Student: The target is ribonuclease VapC from Alphaproteobacteria: MGSPALSLRLAGPALFDSNILIDFLSRRQEAEELILHAPGRLISVITTIEILAGTPEAAWPRARQVLSAFEELPLDDAVRDEAARIRRATRLKLPDAIILATARIHRLPLVTRNIRDFPEGSDGVILPYTLT

The starting antibody Fv, numbered sequentially along each chain, is: VH: QVQLVQSGAEVKKPGASVKVSCKASGYTFSHRRIHWVRQAPGQGLEWMGEINSSSGVTNYNEKFNTRVTMTRDTSTSTVYMELSSLRSEDTAVYYCVLPPLEVSEDKADYWGQGTTVTVSS VL: DIQLTQSPSFLSASVGDRVTITCSASTSISWIEWYQQKPGKAPKLLIYTTSKLQSGVPSRFSGSGSGTEFTLTISSLQPEDFATYYCHQKGLFTSTFGQGTKLEIK

This is the structural model for those sequences.
Amino acid sequence: MGSPALSLRLAGPALFDSNILIDFLSRRQEAEELILHAPGRLISVITTIEILAGTPEAAWPRARQVLSAFEELPLDDAVRDEAARIRRATRLKLPDAIILATARIHRLPLVTRNIRDFPEGSDGVILPYTLT
Amino acid sequence: QVQLVQSGAEVKKPGASVKVSCKASGYTFSHRRIHWVRQAPGQGLEWMGEINSSSGVTNYNEKFNTRVTMTRDTSTSTVYMELSSLRSEDTAVYYCVLPPLEVSEDKADYWGQGTTVTVSS
Amino acid sequence: DIQLTQSPSFLSASVGDRVTITCSASTSISWIEWYQQKPGKAPKLLIYTTSKLQSGVPSRFSGSGSGTEFTLTISSLQPEDFATYYCHQKGLFTSTFGQGTKLEIK
Repeated sequence: MGSPALSLRLAGPALFDSNILIDFLSRRQEAEELILHAPGRLISVITTIEILAGTPEAAWPRARQVLSAFEELPLDDAVRDEAARIRRATRLKLPDAIILATARIHRLPLVTRNIRDFPEGSDGVILPYTLT
Repeated sequence: QVQLVQSGAEVKKPGASVKVSCKASGYTFSHRRIHWVRQAPGQGLEWMGEINSSSGVTNYNEKFNTRVTMTRDTSTSTVYMELSSLRSEDTAVYYCVLPPLEVSEDKADYWGQGTTVTVSS
Repeated sequence: DIQLTQSPSFLSASVGDRVTITCSASTSISWIEWYQQKPGKAPKLLIYTTSKLQSGVPSRFSGSGSGTEFTLTISSLQPEDFATYYCHQKGLFTSTFGQGTKLEIK
């Protein structure tokens, strides 16, 4: 078994960013280990859109199967308002602001490889592993 | 409140098929999964599979993979489980189950009332 | 597919006893759930994520384990605890119940 970002095990449910699901779809052992052992697996509707948009339609059956392992959280009024606050206070692009807002409203850690996309000191953002 | 109302009891002969319905209400049918679980008389619980109500994506227990088909009708908020090539050992109560949302602190499932399927010659 | 084997399949015990039920997995898994089922009723979740108590479950219930071996412990049996107990595993795309342990009054 490869040495994932050093045996990281999530302590509870977490919101997963698109790059983790992309890694899983690419059969990266680090993503498979992380997702298999997650106590709860959640995504934003934005992540669903990003995965499908970035996947050839011929591969949508597998992409939809992978997505089926996650609970999709809606862009409701609370998430919308929080995303607006984040967007105003940061330089995050709107999709990332919505994803971060979703995590905050539901008190979930956000799991992502792409930590540079989120403001320095963003509470609750977890880097689970790195790819070399 | 969440309700899962299943179709009535069925008596079938070996080799036939049965299709059980589960009508959902009291929650947003889309974006949720429904599981099917059966329990033979005096026996334990057996997970048969699941269906995503929105996408229609299914995942089946390998034991049933060649004999089970799960479908849904979003216009009536109903899921179906069809089991073919019935055998006497398929005699059981069949349940549809709505698992809790992962974000919920209350992790209780919601269960249909059960549908008794009896397979006898 | 993962197989879950419970031990024992049947257990007779008295009110006040400490009871331990074991669930063995055919391959290493991260966590399990424990359910209680009384006759004529839907199963009720007791323990999730191996050791966390579901809301409303008495503290006499506890869970532990890792890898392939998991346990449910009832520290002091009460009359309402006589039931059938199932371990349950959720995989990415599948789910499995153990065969069950029937706990009866001695």

All structures and binding changes here are computed predictions, not laboratory measurements.

Is the mutant with heavy R33N and light L92G predicted to bind less well than the starting sequence?

Tutor: Heavy R33 hydrogen-bonds to the backbone of target S68 and F70, while light L92 nestles against target F24, I35, L36 and R41. Yes, much weaker binding is predicted. The mutant has no reliable modelled pose. Glycine probably leaves a largely hydrophobic patch uncovered, but either swap could be responsible.

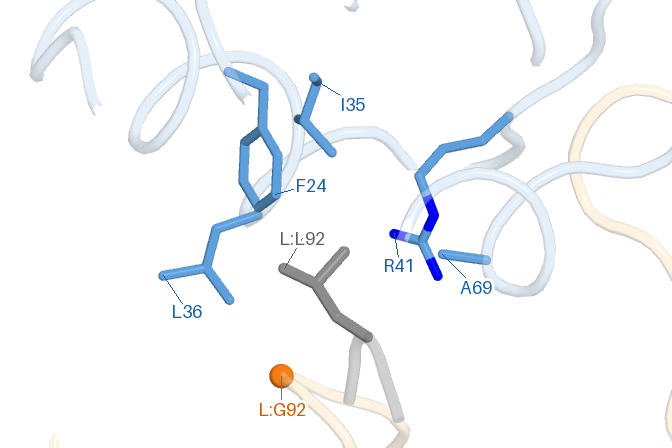
Light L92G is overlaid on the earlier pose near target F24, I35, L36 and R41, with the old side chain gray, the new residue orange and the target's residues blue. These views use one predicted model apiece and draw its polar contacts as dashes; the discussion ignores those that don't recur across predictions.

Student: What does heavy L101R do to binding?

Tutor: Heavy L101 rests against target E71. The swap is predicted to strengthen binding, so this mutant becomes the parent sequence. Arginine forms a salt bridge with E71. Pairing opposite charges likely suits this site better than a nonpolar contact, even though heavy H31 loses its hydrogen bond to target E72.

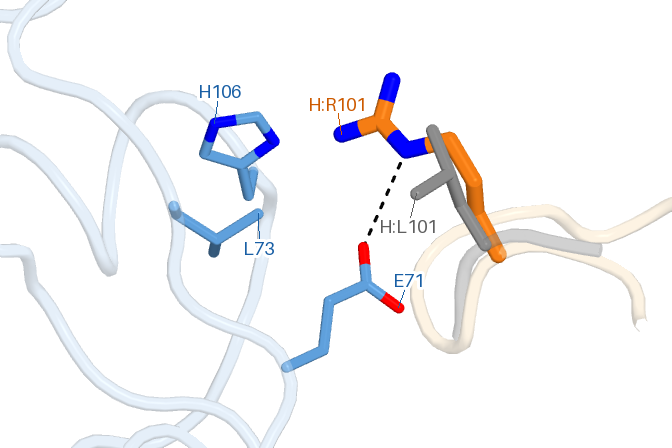
Heavy L101R is shown with target E71, L73 and H106.

Student: Say what heavy H31D with light S30Q does to the interaction.

Tutor: Heavy H31 now only grazes target E72, and light S30 hydrogen-bonds to target R9 and H37. The modelled interaction loosens greatly. Aspartate puts a negative charge near E72, and glutamine keeps the bond to R9 but not to H37. Both the repulsion and the missing bond may contribute.

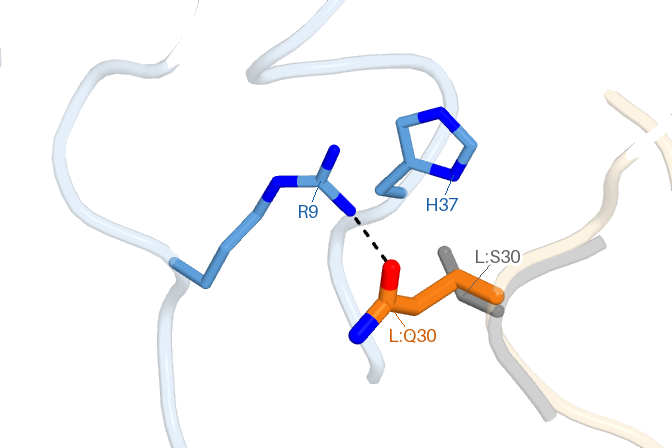
Light S30Q is shown with target R9 and H37.

Student: How does heavy R33Y with light S30P change affinity?

Tutor: Heavy R33 bonds to the target backbone at S68 and F70, and light S30 to target R9 and H37. Predicted affinity falls sharply. Tyrosine touches and bonds to S68 but lets go of F70, proline merely leans on H37, and light L92 slips off target L36. Lost hydrogen bonds are a plausible cause, since proline has no donor to offer.

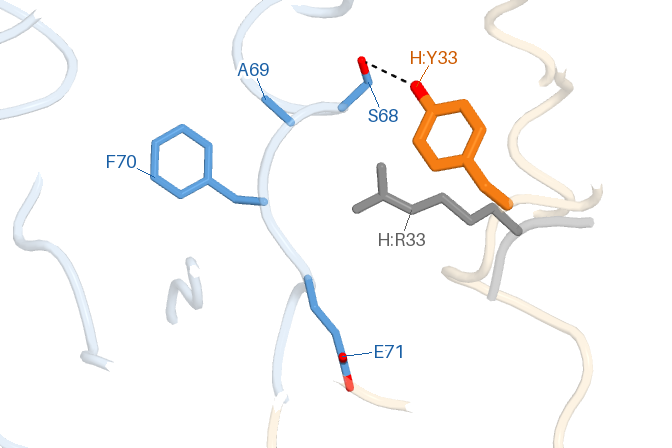
Heavy R33Y is shown with target S68, A69, F70 and E71.

Student: Is light S30N/F93H expected to bind less well than the parent sequence?

Tutor: Light S30 bonds to target R9 and H37, and light F93 lies against Q65 and V66 on a target helix. Yes, far weaker binding is expected. Asparagine still bonds to R9 and reaches the backbone of H37, but histidine finds no lasting contact, and light L92 loses target I35. The smaller, more polar ring may cover the helix poorly, though its effect is not isolated.

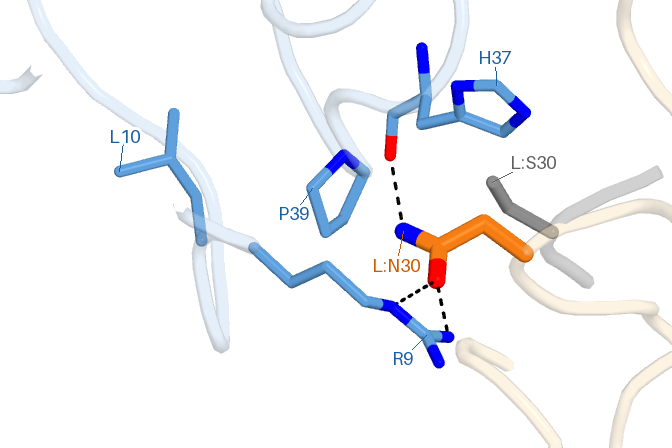
Light S30N is shown with target R9, L10, H37 and P39.

Student: What does heavy E102A do to binding?

Tutor: Heavy E102 touches the target strand residues L42 and E71, and its backbone hydrogen-bonds to E71. Predicted binding holds steady, and the parent sequence is retained. Alanine keeps the L42 contact and the backbone bond, while heavy H31 regains its bond to target E72. This suggests the glutamate's charge is dispensable.

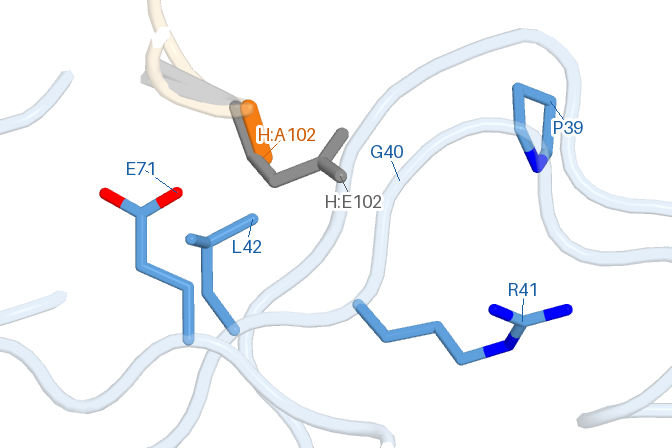
Heavy E102A is shown with target R41, L42 and E71.

Student: Say what heavy R101Y with light S30N does to the interaction.

Tutor: Heavy R101 makes the salt bridge to target E71, and light S30 bonds to target R9 and H37. The interaction is expected to loosen greatly. This mutant cannot be placed on the target with confidence, so its contacts are unknown. Tyrosine cannot form a salt bridge, which may matter, but light S30N also appears in an earlier poor mutant and could share the blame.

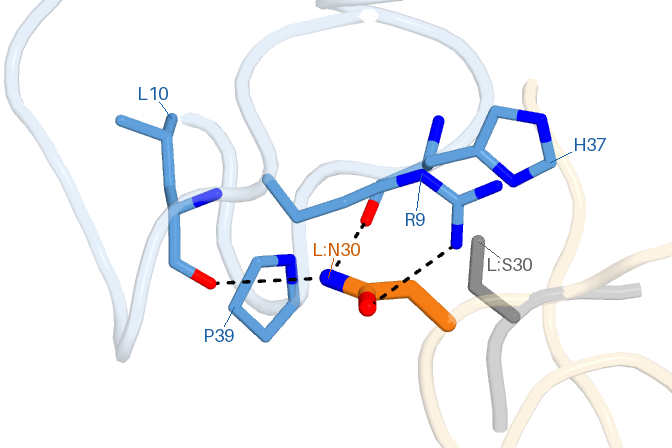
Light S30N is shown beside target R9, L10, H37 and P39.

Student: How does heavy R33K/E105P change affinity?

Tutor: Heavy R33 bonds to the backbone of target S68 and F70, whereas heavy E105, in CDR-H3, has no stable partner. Predicted affinity rises, and both swaps enter the parent sequence. Lysine keeps the S68 bond, and proline meets target P13. Heavy H31 bonds to target E72, heavy R101 settles against target E71, and heavy E102 bonds to the backbone of target R41. Proline may steady the loop as well as adding contact, but the credit belongs to the pair.

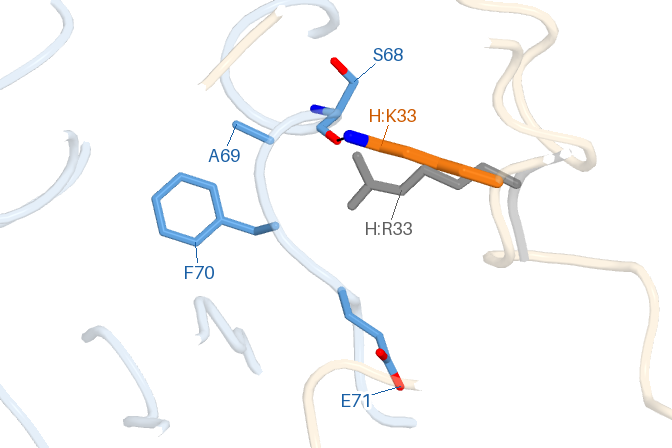
Heavy R33K is shown with target S68, A69, F70 and E71.

Student: Is heavy K33Q/E102K with light S30I predicted to bind less well than this parent sequence?

Tutor: Heavy K33 and E102 bond to the target backbone at S68 and R41 respectively, and light S30 bonds to target R9 and H37. Yes, much weaker binding is predicted. Glutamine preserves the S68 bond, but the new lysine brings positive charge close to R41. Isoleucine touches R9 and H37 without bonding, and heavy V103 loses target L108. Repulsion and lost polar contacts probably add up.

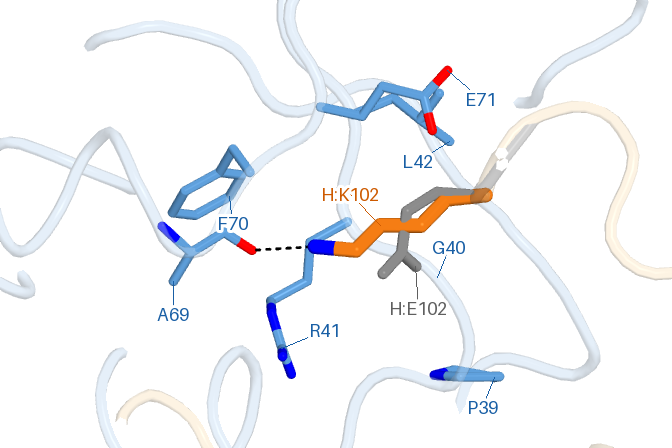
Heavy E102K is shown with target R41, L42 and E71.

Student: What does heavy S53T/E102A with light W31F do to binding?

Tutor: Heavy S53 has no consistent contact, heavy E102 meets target R41, L42 and E71, and light W31 sits on target P39. The combination is predicted to strengthen binding and becomes the parent sequence. Phenylalanine spreads across target H37, A38 and P39. Alanine gives up the R41 bond but keeps L42 and E71, and threonine stays unengaged. Since heavy E102A is neutral in the earlier mutant, a better fit of the smaller ring is plausible, though untested alone.

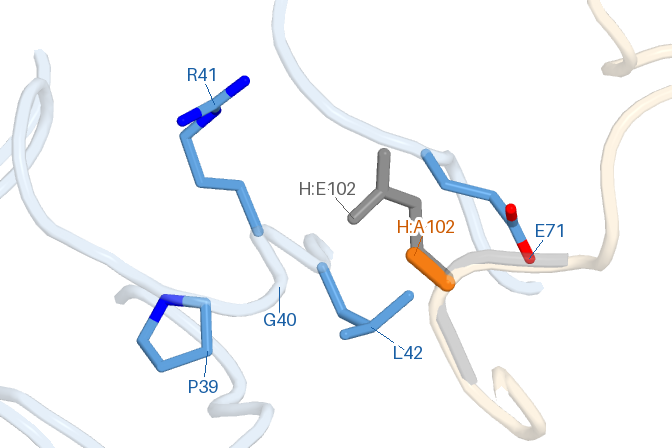
Heavy E102A is shown beside target P39, G40, R41, L42 and E71.

Student: Say what heavy V103A with light G91A/L92Y does to the interaction.

Tutor: Heavy V103 contacts target L42, H106 and L108. Light G91 skims target R41, and light L92 covers target F24, I35, L36 and R41. The computed interaction is far looser, and no dependable pose emerges. Trimming valine may remove hydrophobic contact, while the larger light-chain residues may crowd their site, but these effects cannot be separated.

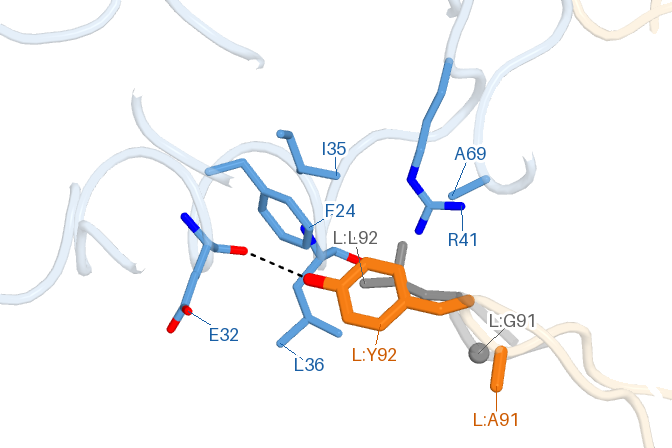
Light G91A/L92Y is shown with target F24, I35, L36 and R41.

Student: How does heavy T53S/R101L/A102L change affinity?

Tutor: Heavy T53 has no regular partner, heavy R101 pairs with target E71, and heavy A102 touches target L42 and E71. The swaps are expected to lower affinity. Heavy L101 touches E71 without a salt bridge, and heavy L102 adds target G40. Heavy V103 trades target L42 and L108 for L73, and heavy P105 leaves target P13. The lost charge pair and altered loop contacts seem to outweigh the gains, which include new contacts from heavy K33 and N59 to target S68.

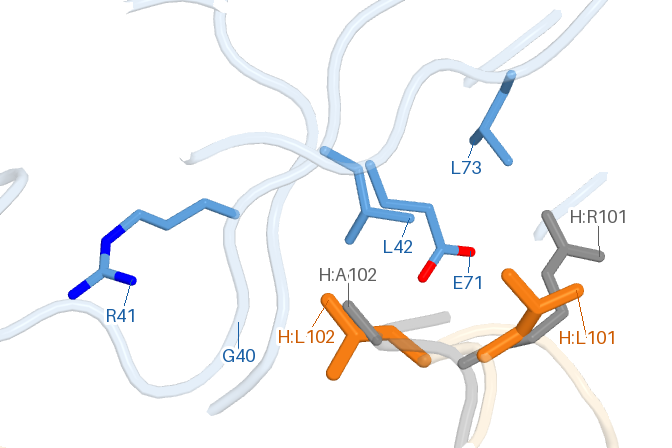
Heavy R101L/A102L is shown with target G40, L42, E71 and L73.

Student: Is heavy N59T with light F31L/K52E expected to bind less well than the parent sequence?

Tutor: Heavy N59 bonds to target Q65, light F31 spans target H37 to P39, and light K52 bonds to the backbone of target A11. Yes, weaker binding is expected. Threonine keeps the Q65 bond, but leucine reaches only P39, glutamate disengages, and light S30 loses its bond to H37. The light-chain losses are the likelier explanation.

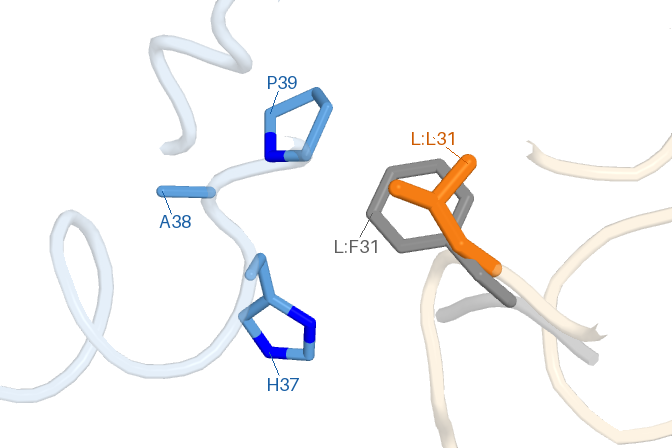
Light F31L is shown with target H37, A38 and P39.

Student: What does heavy R101N do to binding?

Tutor: Heavy R101 lies against target E71 and forms the salt bridge. The swap weakens predicted binding. Asparagine hardly reaches E71, and heavy A102, P105 and V103 lose packing against target E71, P13 and H106 respectively. Arginine's length and charge therefore appear to help seat the surrounding loop.

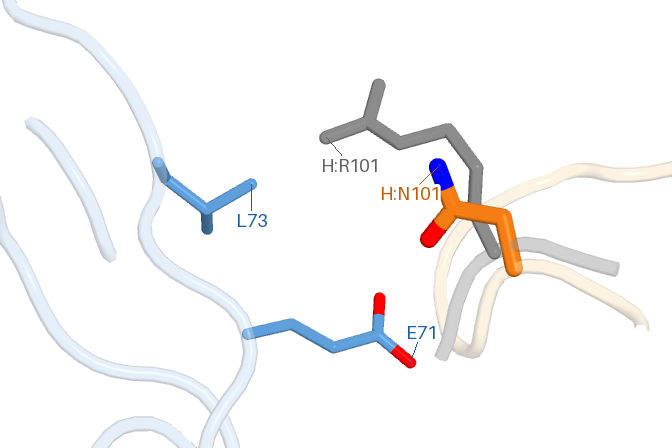
Heavy R101N is shown with target E71 and L73.

Student: Say what heavy S30T does to the interaction.

Tutor: Heavy S30, in CDR-H1, makes no persistent contact with the target. Nothing notable is predicted; the interaction holds, and the parent sequence stays. Threonine finds no partner either, so its extra methyl group probably has little to act on.

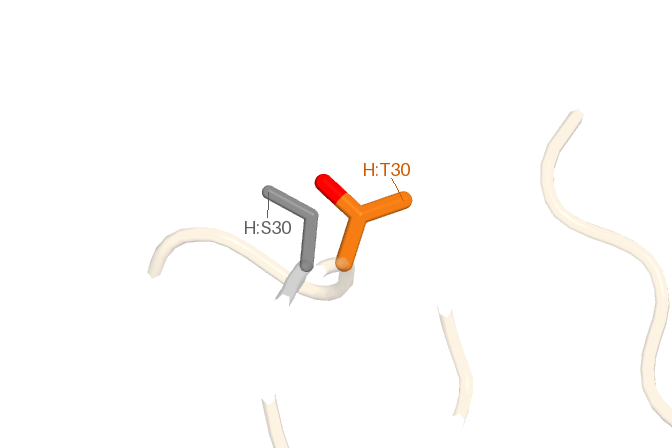
Heavy S30T is shown with no target residue near enough to draw.

Student: Which sequence comes out best, and what does this target want from a binder?

Tutor: The best carries heavy R33K/S53T/L101R/E102A/E105P and light W31F, and is predicted to bind far better than the start, with a confidently modelled interface: VH: QVQLVQSGAEVKKPGASVKVSCKASGYTFSHRKIHWVRQAPGQGLEWMGEINTSSGVTNYNEKFNTRVTMTRDTSTSTVYMELSSLRSEDTAVYYCVLPPRAVSPDKADYWGQGTTVTVSS VL: DIQLTQSPSFLSASVGDRVTITCSASTSISFIEWYQQKPGKAPKLLIYTTSKLQSGVPSRFSGSGSGTEFTLTISSLQPEDFATYYCHQKGLFTSTFGQGTKLEIK

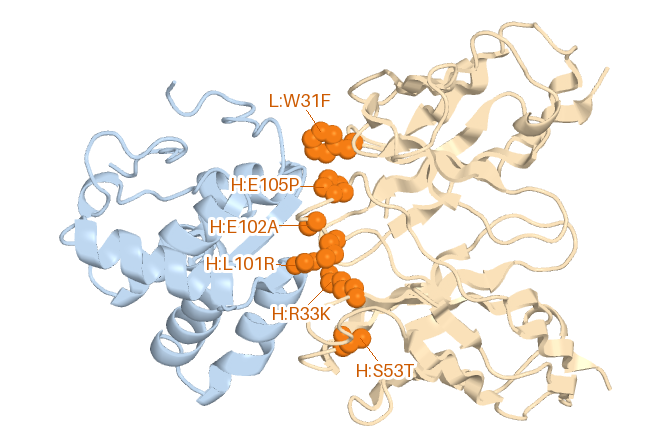
The whole complex is shown with the target pale blue, the binder pale orange and the side chains that differ from the start as orange spheres.

Tutor: The predictions most clearly favor arginine at heavy 101, opposite target E71. Heavy 102 bonds through its backbone, so alanine suffices there. The other preferences come from combined swaps and are less certain. On the heavy chain, they are valine at 103 against target L42, H106 and L108, proline at 105 against target P13, and a donor such as lysine at 33 for the backbone of target S68.

On the light chain, they are leucine at 92 for the hydrophobic patch around target I35, phenylalanine at 93 for target Q65 and V66, phenylalanine at 31 for target H37 to P39, and a small hydrogen-bonding serine at 30. Lysine at 52 can reach the backbone of target A11.

The predictions argue against an acid at heavy 31 near target E72, a base at heavy 102 near target R41, a much smaller or bulkier residue at light 92, and giving up the salt bridge at heavy 101.